Mutating an antibody Fv against a bacterial HicB family antitoxin

The surface this Fv covers on its target, a type II toxin-antitoxin system HicB family antitoxin, is part strand and part helix. It mixes hydrophobic side chains with acidic and basic ones. All structures and binding effects described here come from computation, and none has been measured.

Target sequence: MNKVPQLTAVIEREGDSYVSTCQELDIVSQGDTVEGARENLVEAVEGFLEVASQSEIRRRLKKET

Starting Fv: VH: EVQLVQSGAEVKKPGASVKVSCKASGYTSKRYDIHWVRQAPGQGLEWIGGIDRKDGQEFYRRKFQGRVTMTADTSTSTVYMELSSLRSEDTAVYYCARIVFYGGPLLLYWGQGTLVTVSS VL: DVQVTQSPSSLSASVGDRVTITCRSSQSVRYSYGRYPLSWYLHKPGKAPQLLIYEASNRASGVPDRFSGSGSGTDFTLTISSLQPEDFATYYCQQHDGRTVTFGQGTKVEIK

Here is the predicted structure of the unmutated complex.
């Protein structure tokens, strides 16, 4: 299957801040606003994809081929 | 490949200033910071500060506040670090590094280093 | 200001040895949900530093499996499971608080 992988952002309120999660990659971030939490998560995901080994990326993603 | 190319070695007298450049080339990300780290002879790595290349926001280690200035020229993909009021203790190799942000700054790509020698 | 202290300052070891380097932070700084903003770098004379470990325990891309990181709170460890000739270098831990970066003083690993 040759689809572009999509990543999900789940944003939840926690106290006076927001927690943002990319469950596919096991990445968590936060912000003072919904927009901030989302932007911080995107930055974290982009950083992770640049620094992490391919094997760590595959380990975090579900793989069935 | 991402590459950071720094300006050449400098010899300065105490009290002078030095300005080191760091030019980024290769694939461009949407946003990244450039940080500066130095190593004096026989010493460990010492973080100086950084600048967001996109908006020019600077941030410095308290020790260097007032003596260091960082500027960015986005049209040439170049960042500059200027250190003033030089002392012999400022003799070091100065590195620039491109930050990957994941929970905080990760210094992933490094320049080749610039030797700055301060002597009378 | 976060301060980080490495131990030992230097060590000598033979090829094949297990090497352990520790890093202690003056205060616990925790990335959300139990993650720690603690990294390890390798630095050889005349070369630029190289990122080895990020987020306390994750190897950066291209870093051999013999390097591993662990720890929590204020105490962190870099382990080289079987020292190789190319591992002769100085190792630095790095902690951050927001945009602020603090390096440990370094641990020089010398090959016997």

Numbering is sequential along each chain and follows no antibody scheme. Binder residues are labelled heavy or light.

In the starting model, CDR-H3 lies along a helix, touching target Glu43, Ala44, Gly47, Phe48, Glu50 and Val51. CDR-L1 meets the strands around target Asp26, Val28 and Gln30, while light Tyr54 and Ser61 sit against target Val51. Each mutant is built from and compared with the reference, meaning the best design so far.

1. Heavy Tyr102Trp is predicted to impair binding severely. In the reference, this CDR-H3 tyrosine rests on target Ile27, Ala44 and Phe48, a hydrophobic patch where strand meets helix. The mutant cannot be placed reliably, so its contacts are unknown, but the larger indole may not fit there. The starting design remains the reference.

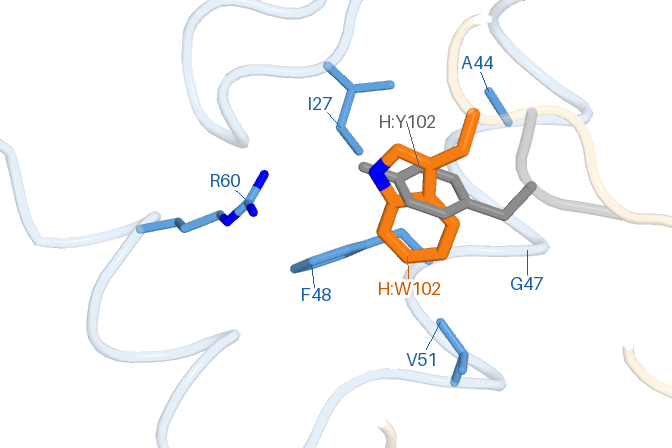
Heavy Tyr102Trp near target Ile27, Ala44 and Phe48, with the old side chain in gray, the new one in orange and target residues in blue. Here and below, any dashes link polar atoms that lie close in one sampled model; the description keeps to bonds found in a majority of the models.

2. Heavy Leu108Arg is predicted to impair binding and is dropped. The leucine lies against target Glu50 and Val51. An arginine might seem a natural partner for the glutamate, but no dependable bound arrangement emerges. Losing nonpolar cover for the valine is a plausible cost.

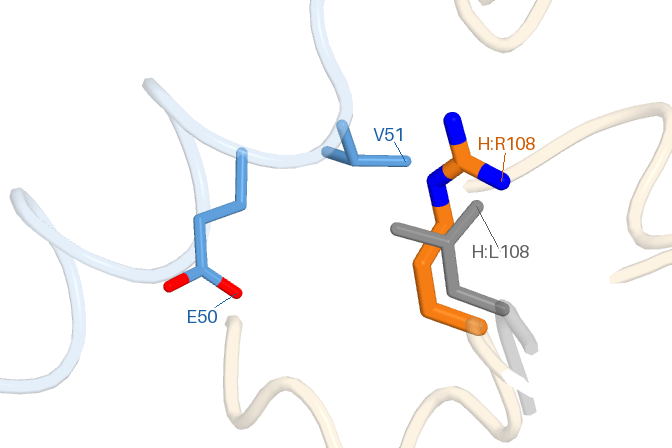
Heavy Leu108Arg beside target Glu50 and Val51.

3. With heavy Tyr102Gly, the prediction is a large impairment of binding. Glycine removes the side chain that covers target Ile27, Ala44 and Phe48, and the mutant's position on the target is uncertain. The site probably needs at least some side chain, either for packing or to restrain the loop. The tyrosine stays.

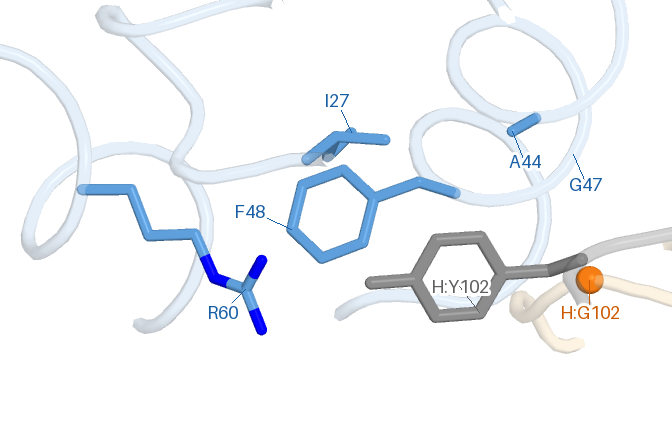
Heavy Tyr102Gly laid onto the reference pose, with target Ile27, Ala44 and Phe48.

4. Heavy Gly104His and light Val101Trp together are predicted to impair binding. Neither original residue, in CDR-H3 and CDR-L3 respectively, touches the target consistently, and the mutant gives no trustworthy complex. The contacts do not explain this result, and the reference is unchanged.

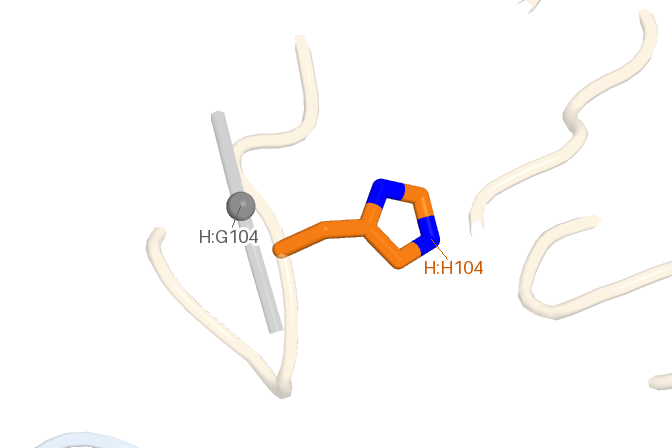
Heavy Gly104His, with no target residue near enough to be drawn.

5. Combining heavy Val100Ile with heavy Leu106Thr is predicted to impair binding, so neither is kept. The valine sits on target Gly47 and Glu50, and the leucine on target Val51. The mutant's placement is unresolved. Isoleucine could crowd the helix, or the shorter, more polar threonine could cover it poorly, but the two effects cannot be separated.

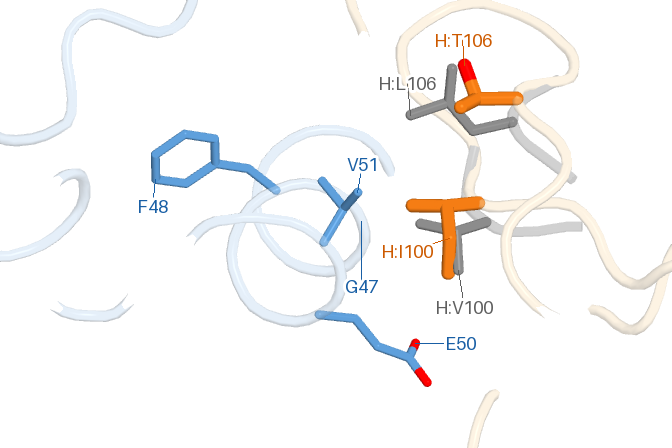
Heavy Val100Ile and Leu106Thr overlaid on the reference pose, near target Gly47, Glu50 and Val51.

6. Heavy Gly103Thr plus light Ser32Phe is predicted to improve binding, and this mutant becomes the reference. In CDR-L1, the serine's hydrogen bond to target Gln30 gives way to a glancing contact from phenylalanine. Heavy Thr103 has no consistent target partner, although neighbouring heavy Tyr102 gains a hydrogen bond to target Arg60. Replacing glycine may steady CDR-H3, but either mutation could be responsible.

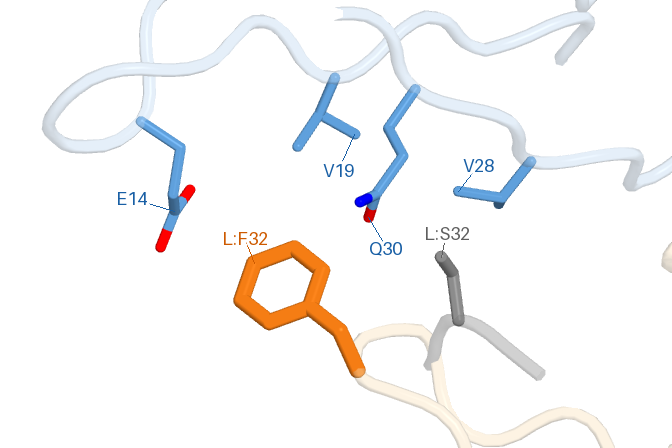
Light Ser32Phe with target Glu14, Val19, Val28 and Gln30.

7. Heavy Tyr102Met with light Asn58Ser is predicted to improve binding, and both carry forward. Methionine gives up the tyrosine's contacts with target Ile27, Ala44 and Arg60, keeps target Phe48 and adds Gly47. A flexible nonpolar chain may settle more easily against this helix. In CDR-L2, the serine loses the asparagine's faint contact with target Arg60, while elsewhere light Phe32 now rests on target Val28. Neither mutation can be credited alone.

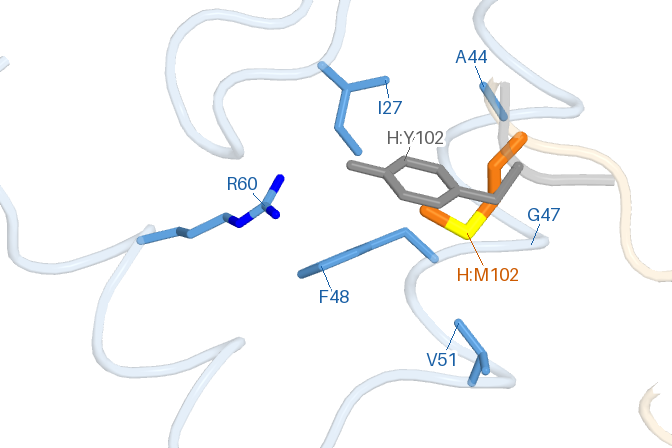
Heavy Tyr102Met among target Ile27, Ala44, Gly47, Phe48 and Arg60.

8. For heavy Asp55Asn with light Phe32Tyr, the prediction is impaired binding. The CDR-H2 position has no regular target contact in either form. The tyrosine keeps the ring's packing against target Val28 and Gln30 and hydrogen bonds to the latter, but loses target Ser29. An added hydrogen bond thus does not guarantee a predicted gain, and the pair is discarded.

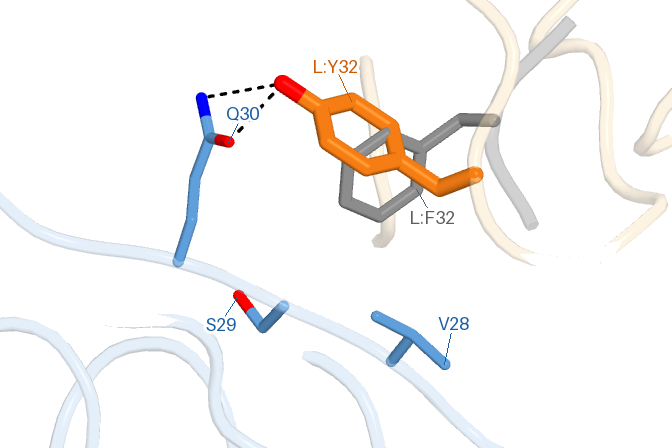
Light Phe32Tyr along target Val28, Ser29 and Gln30.

9. Light Glu55Ile and light Ser61Asp, both in CDR-L2, are predicted to impair binding sharply. Isoleucine removes a salt bridge to target Arg60. The aspartate preserves the backbone hydrogen bond to target Val51 and adds contact with target Ala52 and Ser53, while light Tyr54 loses its hold on that alanine. The missing charge pair is a likely cost, though a carboxylate pressed against the target loop may also contribute. Neither is retained.

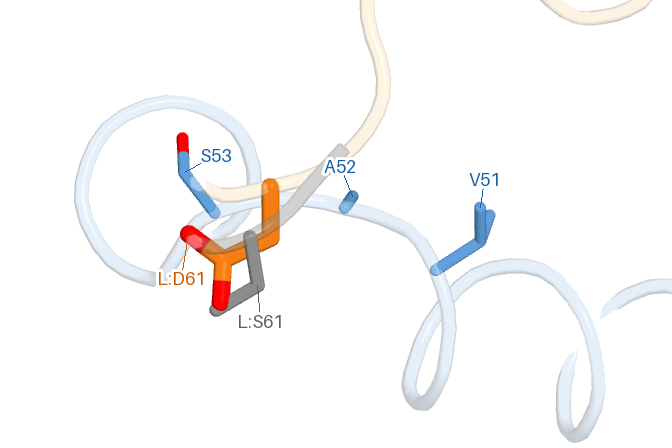
Light Ser61Asp beside target Val51, Ala52 and Ser53.

10. Heavy Met102Pro with light Phe32Ile is predicted to impair binding greatly, leaving the reference as it is. Proline still reaches target Phe48 but not Gly47. Isoleucine only grazes target Gln30, whereas phenylalanine spans target Val28 to Gln30, and light Tyr33 loses its hydrogen bond to target Glu14. Reduced strand coverage and proline's constraint on the backbone are both possible causes.

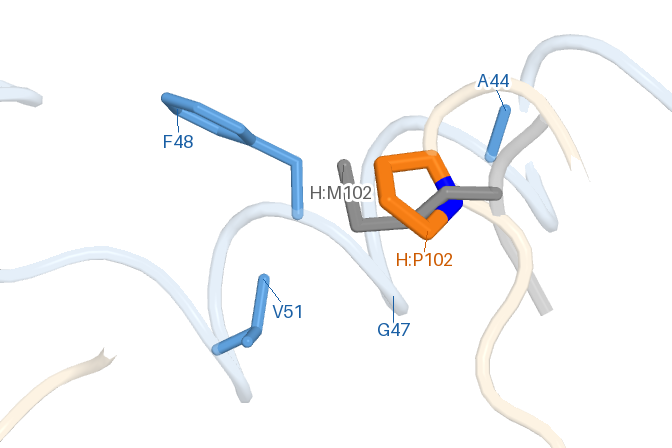
Heavy Met102Pro near target Ala44, Gly47, Phe48 and Val51.

11. Pairing heavy Leu106Val with light Phe32Tyr is predicted to impair binding strongly. The shorter valine loses the leucine's marginal contact with target Val51. Tyrosine again misses target Ser29, this time without a hydrogen bond to target Gln30. Both mutants containing this tyrosine fare poorly, which casts suspicion on it without isolating it. The pair is set aside.

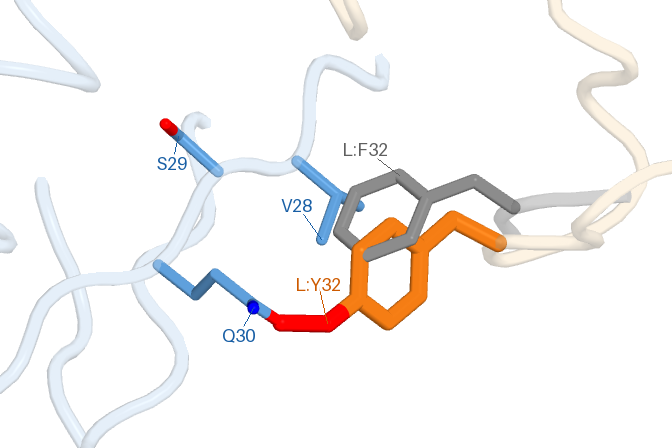
Light Phe32Tyr with target Val28, Ser29 and Gln30.

12. Light Tyr54Phe, a framework mutation, is predicted to improve binding and enters the reference. Without its hydroxyl, the ring keeps target Val51 and Ala52 and also reaches target Phe48, suggesting that this patch prefers a fully nonpolar partner. Light Ser58 gains packing and a hydrogen bond with target Glu56, and heavy Tyr109 settles against target Glu50. The gain comes despite lost hydrogen bonds from light Tyr33 to target Glu14 and from light Arg35 to the backbone of target Asp26.

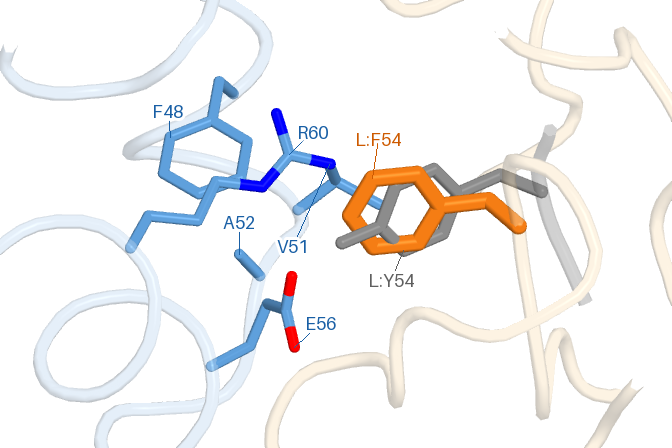
Light Tyr54Phe among target Phe48, Val51, Ala52 and Glu56.

13. Heavy Gly104His and light Val101Trp, now made on the current reference, are predicted to improve binding and are kept. Neither position holds a lasting target contact before or after. However, heavy Val100 and Met102 now reach target Val51, and heavy Thr103 hydrogen bonds to the backbone of target Val28, suggesting an indirect adjustment of CDR-H3. The same pair is unfavorable in mutant 4, so its effect depends on the surrounding sequence.

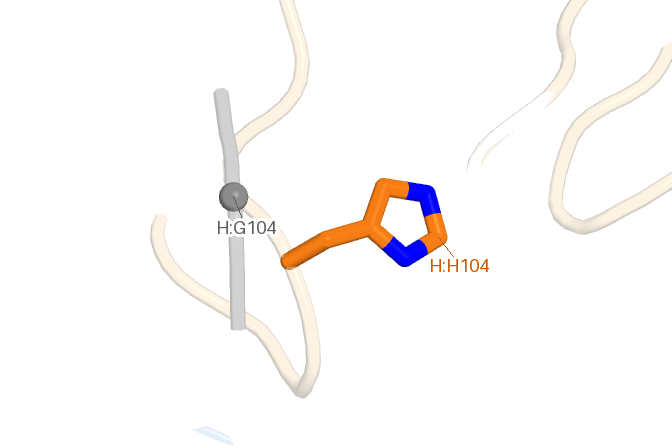
Heavy Gly104His, with no target residue within drawing distance.

14. Heavy Phe101Tyr, heavy Met102Ala, light Tyr31Pro and light Ser57Asp are jointly predicted to improve binding, and all carry forward. The aspartate forms a salt bridge with target Arg59, where serine has no partner. Heavy Tyr101 keeps the contact with target Glu43, and light position 31 stays off the target. Alanine retains target Phe48 but gives up Gly47 and Val51. Elsewhere, light Phe32 picks up target Ser29, heavy Val100 leaves target Val51, and heavy Lys30 loses a salt bridge to target Glu46. The new charge pair is an attractive explanation, but it is not tested alone.

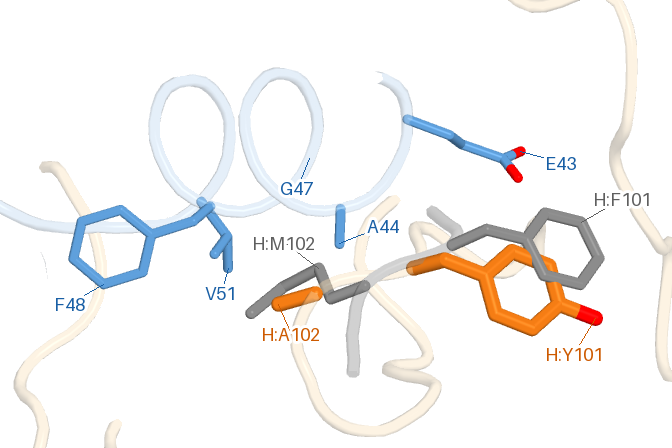
Heavy Met102Ala and Phe101Tyr with target Glu43, Gly47, Phe48 and Val51.

15. Heavy Tyr101Met is predicted to leave binding essentially unchanged. Methionine lies against target Glu43 as the tyrosine does, so this contact appears not to need an aromatic ring or a hydroxyl. The reference keeps tyrosine.

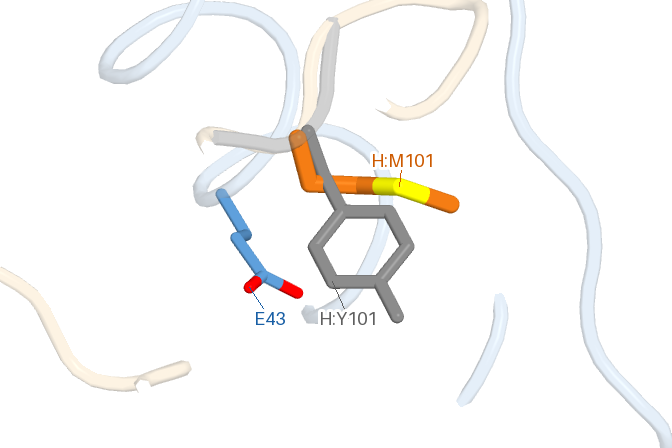
Heavy Tyr101Met beside target Glu43.

16. Heavy Arg31Tyr with heavy Leu108Trp makes little difference to predicted binding and is not adopted. The CDR-H1 arginine only brushes target Glu43, and tyrosine loses that contact. Tryptophan covers target Val51 as leucine does, and heavy Val100 regains the same valine. Taken with mutant 2, this suggests that heavy position 108 accepts hydrophobic bulk more readily than positive charge.

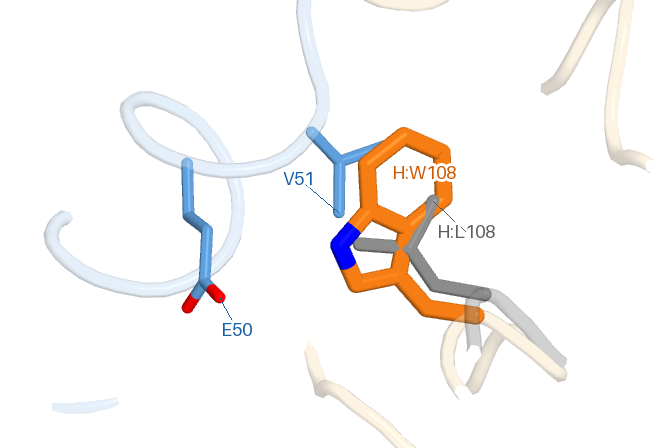
Heavy Leu108Trp next to target Glu50 and Val51.

17. Heavy Thr103Arg plus light Ser58Arg is predicted to impair binding severely. In the reference, the threonine touches target Val28 and bonds to its backbone, while the serine hydrogen bonds to target Glu56 and Arg60. The mutant has no reliable bound model. Long arginines may overfill both sites, and the one on the light chain could be repelled by target Arg59 and Arg60. Both are rejected.

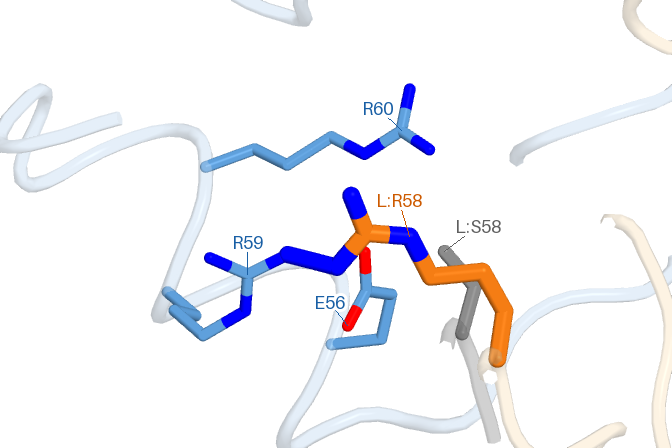
Light Ser58Arg near target Glu56, Arg59 and Arg60.

18. Heavy Thr103Ile with light Asp57Ser is predicted to impair binding, so the reference stands. Isoleucine, which lacks a hydroxyl, loses the hydrogen bond to the target backbone and only skims target Ile27 and Val28. Serine gives up the salt bridge to target Arg59. Either polar loss could account for the result, and new packing of heavy Val100 against target Glu50 does not appear to compensate.

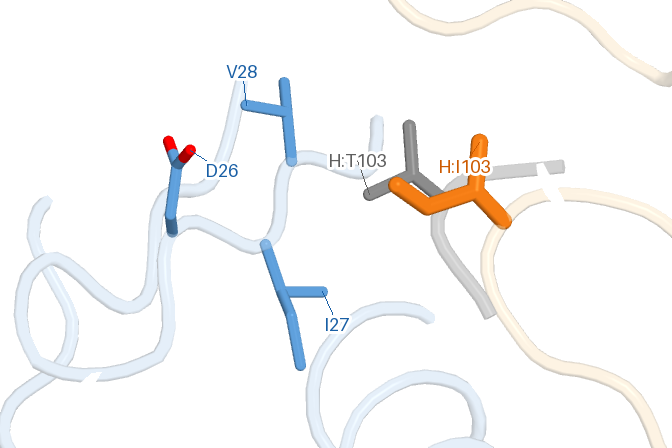
Heavy Thr103Ile along target Asp26, Ile27 and Val28.

The best design overall is mutant 14, which is predicted to bind far better than the starting Fv and has a confidently modelled interface. It carries heavy Phe101Tyr, Tyr102Ala, Gly103Thr and Gly104His, with light Tyr31Pro, Ser32Phe, Tyr54Phe, Ser57Asp, Asn58Ser and Val101Trp.

Final Fv: VH: EVQLVQSGAEVKKPGASVKVSCKASGYTSKRYDIHWVRQAPGQGLEWIGGIDRKDGQEFYRRKFQGRVTMTADTSTSTVYMELSSLRSEDTAVYYCARIVYATHPLLLYWGQGTLVTVSS VL: DVQVTQSPSSLSASVGDRVTITCRSSQSVRPFYGRYPLSWYLHKPGKAPQLLIFEADSRASGVPDRFSGSGSGTDFTLTISSLQPEDFATYYCQQHDGRTWTFGQGTKVEIK

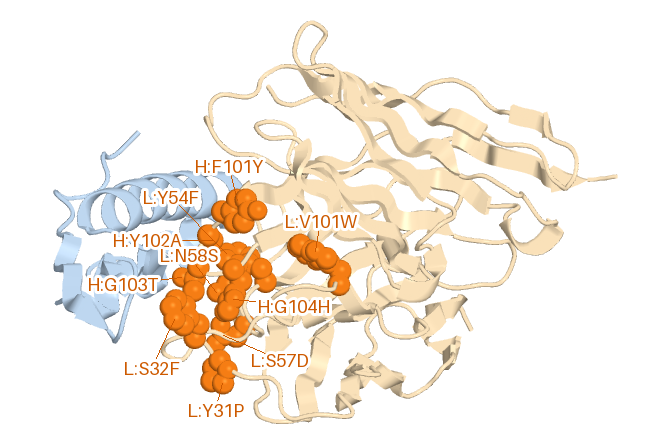
The whole final complex, with the target in pale blue, the binder in pale orange and side chains that differ from the start as orange spheres.

Against this target, the predictions favor nonpolar cover for the helical patch at target Gly47, Phe48 and Val51, supplied by heavy Val100, Ala102, Leu106 and Leu108 and light Phe54. Of the retained mutations, only light Tyr54Phe shows its benefit in isolation. Heavy position 102 accommodates methionine or alanine, and heavy position 101 takes an aromatic ring or methionine. Along the strands, the favored residues are aromatic light Phe32 and Tyr33, with a small hydrogen-bonding side chain, heavy Thr103, at the backbone of target Val28.

Around that core, the models favor complementary polar groups. Heavy Arg98 and Tyr109 meet target Glu50, light Arg35 pairs with target Asp26, and light Glu55 and Asp57 pair with target Arg60 and Arg59 respectively. Light Ser58 bonds to target Glu56 and Arg60, while the backbones of light Arg59 and Ser61 hold target Ser53 and Val51.

The predictions argue most directly against tryptophan or glycine at heavy position 102 and arginine at heavy position 108. With less certainty, because these mutations come in pairs, they also disfavor proline at heavy position 102, shortening heavy Leu106, tyrosine or isoleucine in place of light Phe32, removing the acidic CDR-L2 side chains, and putting arginine where heavy Thr103 and light Ser58 make their hydrogen bonds.